# Fitting a helical minibinder to a nucleotidyl transferase domain

A phenylalanine on a short helix marks one edge of this site on a bacterial polymerase nucleotidyl transferase domain-containing protein. Beyond it lie strands, an acidic loop and a leucine-rich helix. All structures and binding changes here come from computer prediction, with none measured in the lab.

Target sequence: MKITKDKNLKIFIDQLRKHFGRNLKKIILFGSRARGDYTDDSDYDFILIFDEVTPQIKNKLDGLCLEMLLEHEMVISDFALTEEDLERKRYEPFIMNAKREGVLL

Starting binder, 63 residues: DDEDDKRFLILLLKLYNKLKREKRRIRYNPEERKAFSYIASFLRREIRYAAAKIKESDRDDDR

The two are predicted to dock like this:
């Protein structure tokens, strides 16, 4: 899959960087969109790595995901983690799946 | 009202997120995975329907 051809993905990535700046360290796309076996109705599955995950960050992220749904019909499933969270959860199935198939954006 | 609908939709999205995470954890039982997939698909359809209703209501307010 050519990520640069997905306008909605580009919009979301741009909005993520705009809203979170340097606090957002990594954007990892995984699932069918990363594997290439998606349909038009498939979710976008993300792991988002932050310096810290606060209620304020979660609230901003919820609002952005809602905006993407309402304006672009993009269904986003996101998991906001720190690097410490990522290491602690390294054997959880969704982390193992993301490491196997994920695309660093 | 519109703000309540949007807040509810955010809660539905959060619930959907949790359900998908749990479905991935239940990888060794095919019947449980089918049940979780069914519920996840239902919730996703409800989310899209709720989003469409909000968009329709916004257009009506512009008249």
């Amino acid at each position: 899959m050519k990520i640069t051809k997905d306008k909605n993905l580009k919009i979301f990535i741009d909005q993520l960087r705009k809203h979170f700046g340097r606090n957002l360290k990594k954007i990892i796309l995984f699932g069918s969109r990363a594997r290439g076996d998606y349909t038009d109705d498939s979710d976008y599955d993300f792991i988002l790595i932050f310096d810290e995950v606060t209620p304020q960050i979660k609230n901003k992220l919820d609002g952005l995901c809602l905006e993407m749904l309402l304006e672009h019909e993009m269904v986003i499933s996101d998991f906001a983690l720190t690097e410490e969270d990522l290491e602690r959860k390294r054997y959880e199935p969704f982390i193992m799946n993301a490491k196997r198939e994920g695309v660093l954006l | 009202d519109d703000e309540d609908d949007k807040r509810f939709l955010i809660l539905l999205l959060k619930l959907y997120n949790k359900l998908k995470r749990e479905k991935r954890r239940i990888r060794y039982n095919p019947e449980e995975r089918k049940a979780f997939s069914y519920i996840a698909s239902f919730l996703r359809r409800e989310i899209r329907y709720a989003a469409a209703k909000i968009k329709e209501s916004d257009r009506d307010d512009d008249r």

Every change is to the binder, whose two helices face the site. Each design is built from and compared with the template, meaning the best design so far.

## The strands and the phenylalanine edge

Problem: What does p.Tyr16Phe do in the first helix?

Solution: Predicted binding is about unchanged, so the template stays. Removing the hydroxyl ends a hydrogen bond to target Asp43, but the ring still rests there and adds contact with Val75 and Ser77. The hydroxyl appears dispensable.

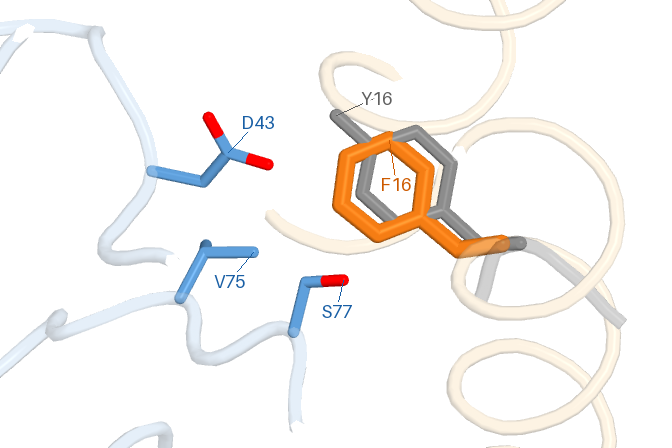
p.Tyr16Phe beside target Asp43, Val75 and Ser77, with the old side chain gray, the new orange and the target blue. Throughout, dashed lines are the polar contacts of just the one model drawn; the description keeps to bonds found in a majority of the models.

Problem: How does the neighboring change p.Asn17Leu fare?

Solution: It is predicted to weaken binding and is dropped. Asparagine hydrogen-bonds to target Ser77 and the Asp78 backbone, whereas leucine only leans on Ser77. A bulky hydrocarbon may fit poorly against these polar groups.

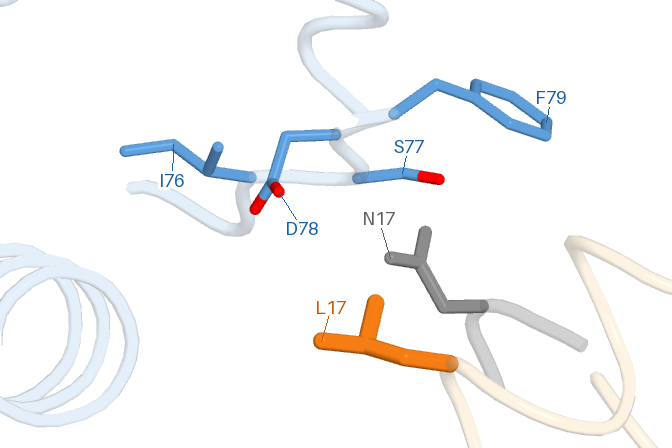
p.Asn17Leu near target Ser77, Asp78 and Phe79.

Problem: What follows from p.Arg25Gln, at the end of the first helix?

Solution: This better predicted binder becomes the template. Arginine only grazes target Pro93, while glutamine lies against Glu92 and Phe94, hydrogen-bonding to Glu92 and the Phe94 backbone. Its shorter reach and its amide, which both donates and accepts hydrogen bonds, probably suit this edge.

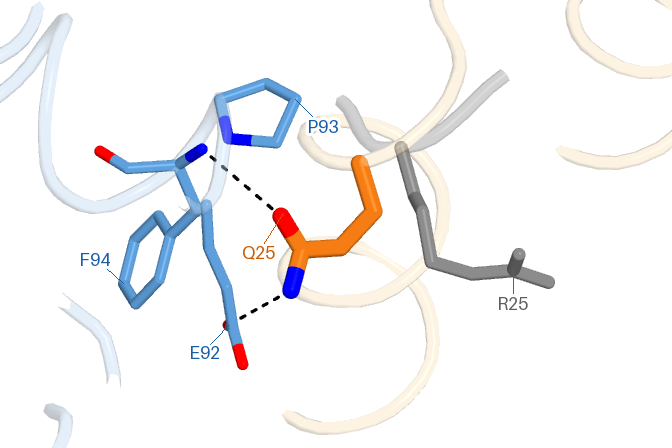
p.Arg25Gln with target Glu92, Pro93 and Phe94.

## The acidic loop and its neighbors

Problem: What happens when p.Tyr16Gln, p.Arg27Lys and p.Arg44Tyr alter both helices and the connecting loop?

Solution: Predicted binding weakens greatly, and the design is discarded. Gln16 loses the hydrogen bond to target Asp43, and Lys27 leaves Pro93. Tyr44 keeps a hydrogen bond to the target's Asp41 backbone but cannot form arginine's salt bridges to Asp41 and Asp43. No single change can be blamed.

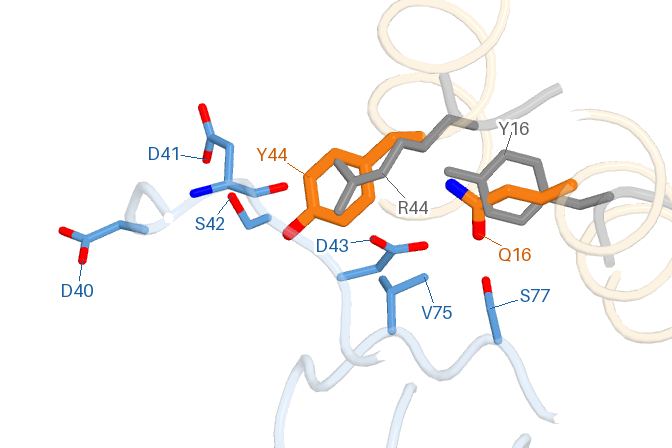
p.Arg44Tyr and p.Tyr16Gln around target Asp41, Asp43, Val75 and Ser77.

Problem: Does reversing a first-helix charge with p.Arg21Glu matter?

Solution: Predicted binding holds level, and the template stands. Both side chains lie on target Phe79 and Phe94, suggesting that their carbon stems matter more than their charged tips.

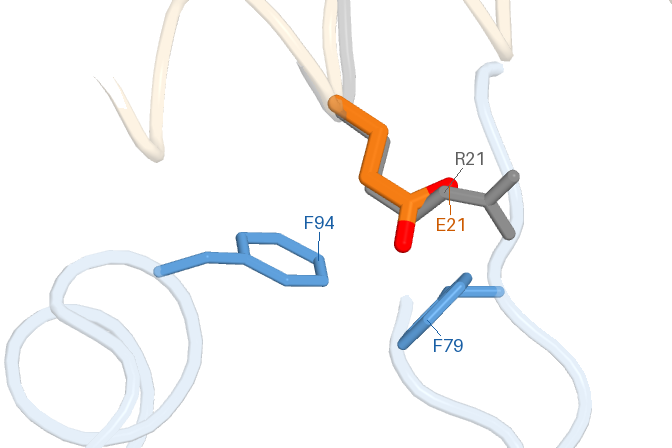
p.Arg21Glu against target Phe79 and Phe94.

Problem: What does p.Arg44Asn do in the second helix?

Solution: The design is comparable by the computed score and is not adopted. Asparagine gives up the salt bridges to target Asp41 and Asp43 and the hydrogen bond to the Asp41 backbone. Binder Arg48 now bonds to that backbone, which may compensate.

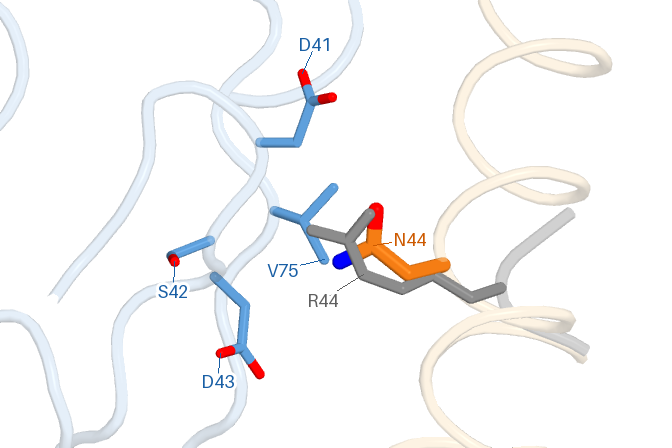
p.Arg44Asn near target Asp41, Asp43 and Val75.

Problem: How does the first helix respond to p.Leu13Ile, p.Asn17His, p.Lys20Phe and p.Arg24Met?

Solution: The result is a far poorer predicted binder and is set aside. The complex cannot be modelled reliably, so its contacts are unknown. In the template, Lys20 forms salt bridges with target Asp43 and Asp45, and Arg24 with Asp45. Removing both charges may be costly, though the changes facing target Leu69 and Ser77 could also contribute.

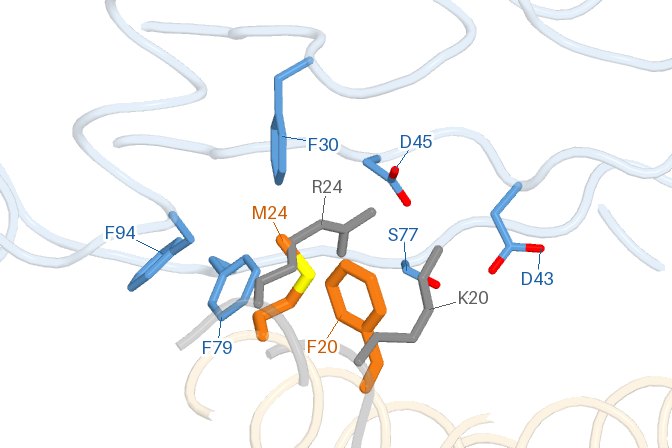
p.Arg24Met and p.Lys20Phe with target Phe30, Asp43, Asp45 and Phe94.

## The leucine-rich helix and the aromatic patch

Problem: What comes of p.Lys14Arg and p.Asn17Ala in the first helix, with p.Lys55Arg in the second?

Solution: The trio is predicted to strengthen binding and forms the new template. Arg14 keeps the salt bridge to target Asp62 and adds a hydrogen bond to Asn59. Ala17 touches target Ser77 without asparagine's hydrogen bond, so that bond is not essential. Arg55 trades a salt bridge with target Glu73 for packing and hydrogen bonds to the Leu69 and Leu70 backbone. Arginine's broad tip plausibly suits the carbonyls exposed at a helix end, but the credit cannot be divided.

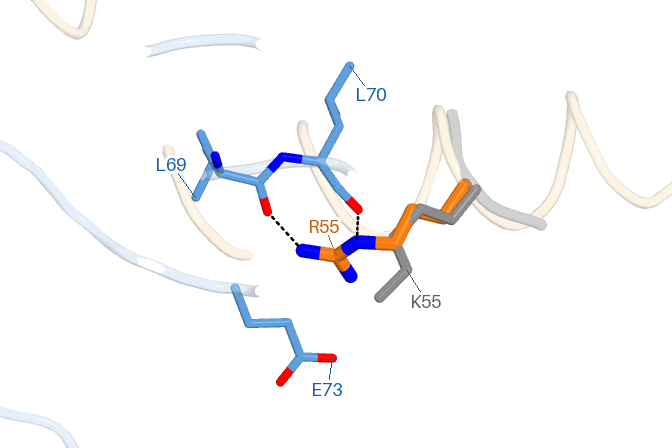
p.Lys55Arg beside target Leu69, Leu70 and Glu73.

Problem: How do p.Lys6Gln, p.Arg21Phe, p.Gln25Tyr and p.Ala51Phe fare together?

Solution: They weaken predicted binding sharply and are left behind. Gln6 adds contact with target Leu70, Phe21 stays on Phe79 and Phe94, and Phe51 spreads from Leu69 to Leu70 and Glu73. Tyr25, however, loses glutamine's hydrogen bonds and has no stable partner. That loss may outweigh the added packing, though the cause is not isolated.

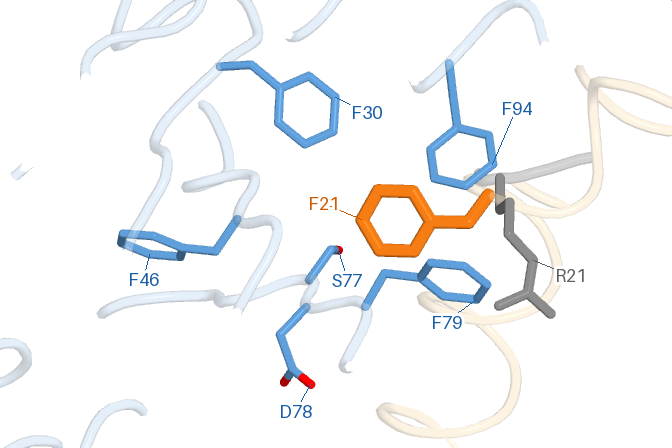
p.Arg21Phe among target Phe30, Phe79 and Phe94.

Problem: What is the effect of p.Ile10Val, p.Leu13Ile, p.Ala17Leu and p.Arg55Lys?

Solution: This is a much poorer predicted binder, so the template remains. Val10 keeps target Leu66 but no longer reaches Asp62, while Ile13 still meets Leu69. Lys55 regains the salt bridge to target Glu73 at the expense of the backbone hydrogen bonds. Leu17, against target Ser77, is a suspect because it was unfavorable alone.

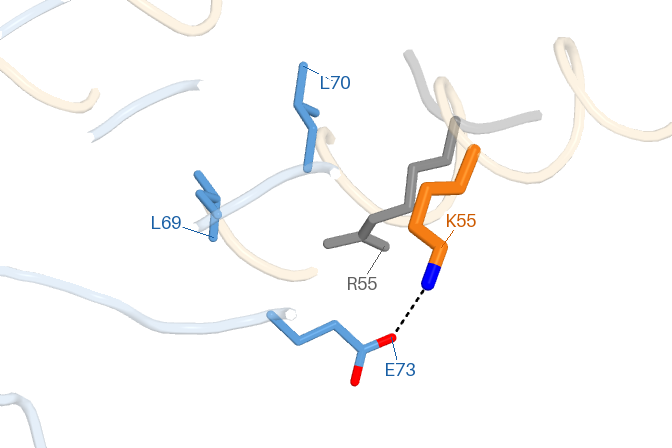
p.Arg55Lys with target Leu69, Leu70 and Glu73.

Problem: What results from p.Arg21Leu and p.Arg24Ala in the first helix, plus p.Arg33Trp and p.Asp58Glu in the second?

Solution: Superior by the computed score, this design takes over as template. Leu21 offers target Phe79 and Phe94 a purely hydrophobic partner. Ala24 keeps Phe94 but gives up Phe30 and the Asp45 salt bridge, while binder Lys20 gains a hydrogen bond to target Ser77. Positions 33 and 58 make no lasting contact before or after. Removing charges from the aromatic patch may help, but no change is tested alone.

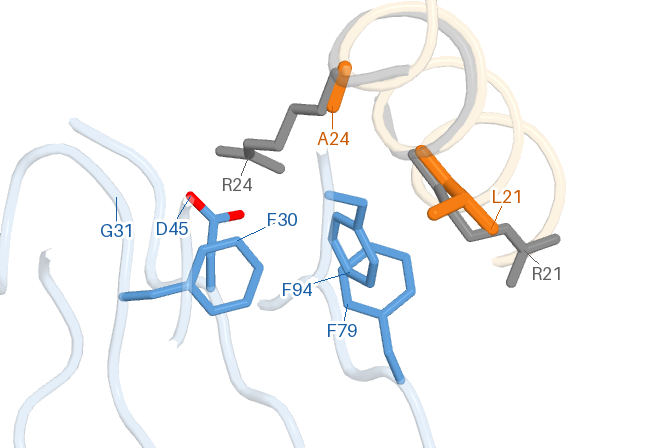
p.Arg24Ala and p.Arg21Leu near target Phe30, Asp45, Phe79 and Phe94.

Problem: What does p.Lys6Arg do near the start of the first helix?

Solution: Predicted binding hardly moves, and the change is not kept. Arginine stays on target Leu66 and adds a salt bridge to Glu67. Such a peripheral pair may gain little in competition with water.

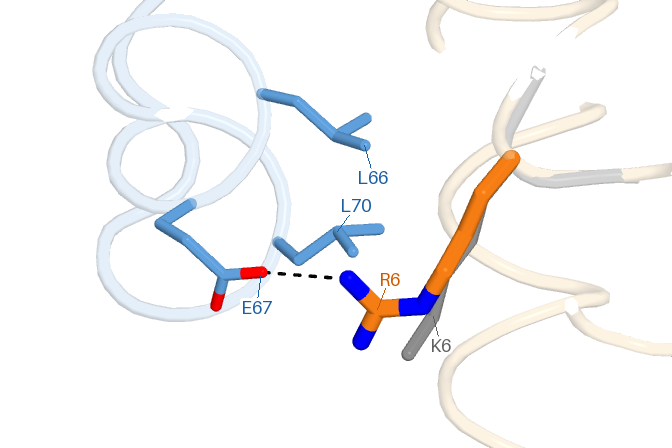
p.Lys6Arg beside target Leu66, Glu67 and Leu70.

## The center and margins of the interface

Problem: How do p.Ile10Ala, p.Tyr16Phe, p.Ile47Thr and p.Ile54Leu combine across the two helices?

Solution: The design is inferior by the computed score and is dropped. Ala10 loses target Asp62 and only brushes Leu66, and Phe16 loses the hydrogen bond to Asp43. Position 47 still skims target Leu69, and position 54 still meets Leu70. Since p.Tyr16Phe alone was neutral earlier, thinner packing at position 10 is a plausible cause.

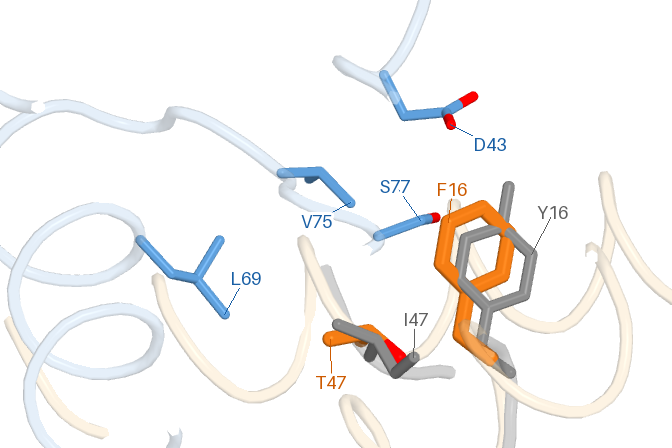
p.Tyr16Phe and p.Ile47Thr near target Asp43, Leu69, Val75 and Ser77.

Problem: What happens with p.Lys20Thr, p.Ile47Trp and p.Arg55Pro?

Solution: Predicted binding falls steeply, and the template is retained. No trustworthy arrangement of the complex emerges, so explanations are tentative. Threonine cannot replace lysine's salt bridges to target Asp43 and Asp45, and tryptophan may crowd Leu69. Proline tends to disrupt helices and lacks arginine's means of bonding to the target's Leu69 backbone.

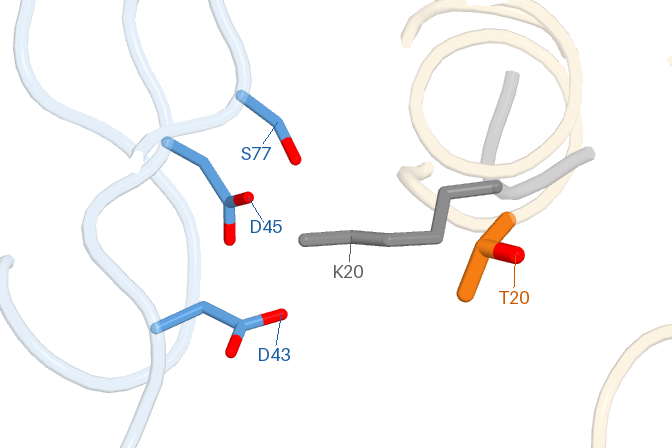
p.Lys20Thr, laid onto the template's pose, with target Asp43, Asp45 and Ser77.

Problem: Does p.Phe8Asn in the first helix make a difference?

Solution: It is an about equal predicted binder and is not carried forward. Neither side chain makes sustained contact with the target, which probably explains the tolerance.

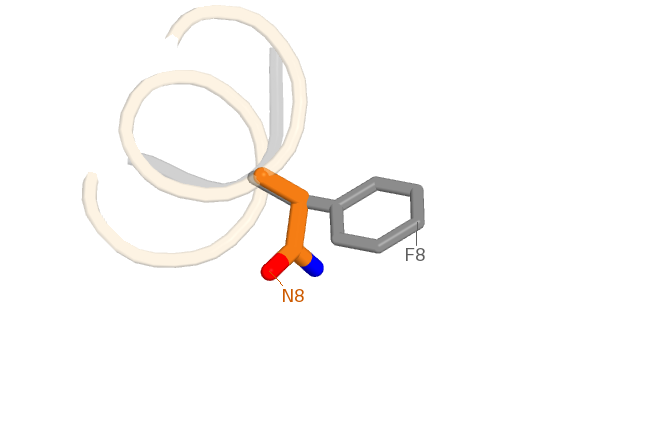
p.Phe8Asn, with no target residue close enough to draw.

Problem: What do p.Ala24Phe, p.Gln25Asn and p.Arg44Leu do together?

Solution: They leave predicted binding much as it was, and the template stays. Phe24 extends from target Phe94 to Phe30, Asp45 and Phe79, while Asn25 preserves the hydrogen bonds to Glu92 and the Phe94 backbone. Leu44 keeps only target Val75, and binder Arg48 again picks up the Asp41 backbone. The changes may each be harmless or may offset one another.

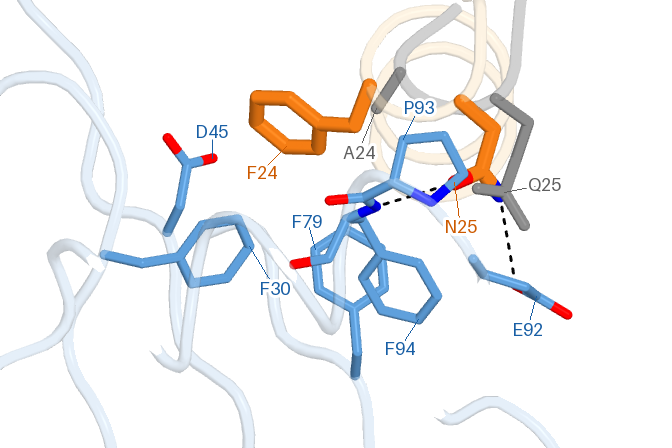
p.Ala24Phe and p.Gln25Asn with target Phe30, Phe79, Glu92 and Phe94.

Problem: How does the binder fare with p.Ala17Gly, p.Gln25Phe and p.Arg48His?

Solution: The set is predicted to weaken binding greatly and is discarded. Gly17 loses firm contact with target Phe79 and may loosen the binder's helix. Phe25 touches target Glu92 and Pro93 but lacks the amide's hydrogen bonds. His48 loses the salt bridge to target Asp41 and most contact with Val75. Any of these could contribute.

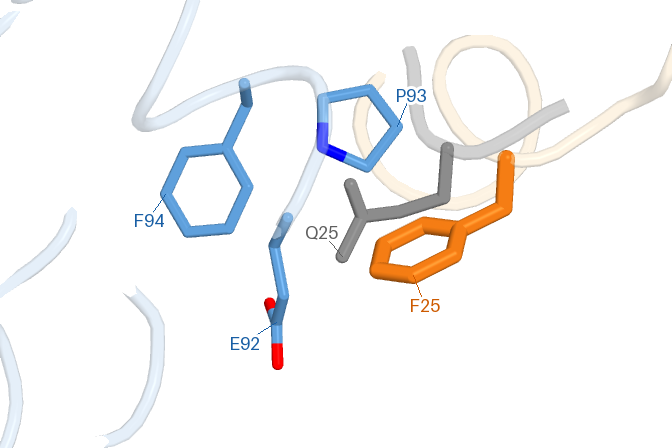
p.Gln25Phe beside target Glu92, Pro93 and Phe94.

Problem: What is the outcome of p.Lys6Arg, p.Tyr16Phe, p.Arg48Phe and the terminal change p.Arg63Gln?

Solution: This poorer predicted binder is not kept. Arg6 again pairs with target Glu67, Phe16 gives up its hydrogen bond to Asp43, and position 63 has no stable partner. Phe48 lies on target Leu69, Glu73 and Val75 but forfeits the Asp41 salt bridge, while binder Arg44 loses its bridge to Asp43. The first two changes were neutral singly, so a looser hold on the acidic loop is a likely explanation.

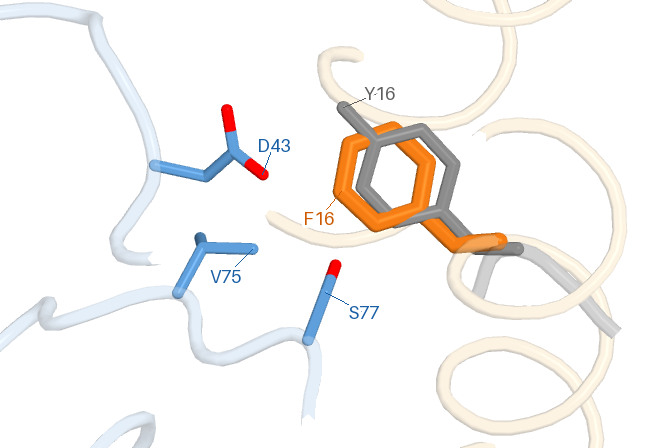
p.Tyr16Phe with target Asp43, Val75 and Ser77.

## What the target asks of a binder

The best design carries p.Lys14Arg, p.Asn17Ala, p.Arg21Leu, p.Arg24Ala, p.Arg25Gln, p.Arg33Trp, p.Lys55Arg and p.Asp58Glu. It is a far better predicted binder than the starting design, with a confidently modelled interface.

Final binder: DDEDDKRFLILLLRLYAKLKLEKAQIRYNPEEWKAFSYIASFLRREIRYAAAKIRESERDDDR

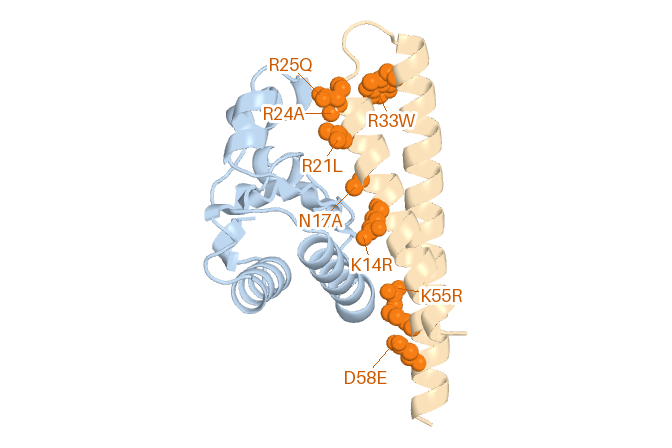
The final complex, with the target pale blue, the binder pale orange and side chains that differ from the start as orange spheres.

The predictions favor hydrophobic cover for target Leu66, Leu69 and Leu70, supplied by binder Leu9, Ile10, Leu13, Ala51 and Ile54. Binder Arg14 and Arg55 flank this patch, bonding to target Asn59 and Asp62 on one side and the Leu69 backbone on the other.

They also favor positive charge facing target Asp41, Asp43 and Asp45. Binder Lys20 and Arg48 appear worth keeping, although neither was changed alone, while Arg44 is replaceable. Binder position 16 accepts tyrosine or phenylalanine.

At the aromatic patch, binder Ala17, Leu21 and Ala24 meet target Phe79 and Phe94, with some latitude at positions 21 and 24. Binder position 25 suits an amide that bonds to target Glu92 and the Phe94 backbone, the only gain traced to a single change.

The predictions argue against leucine at binder position 17. On the weaker evidence of combined changes, they also discourage aromatic rings at 25, smaller side chains at 10, loss of charge at 20 or 48, and glycine or proline within the contacting helices.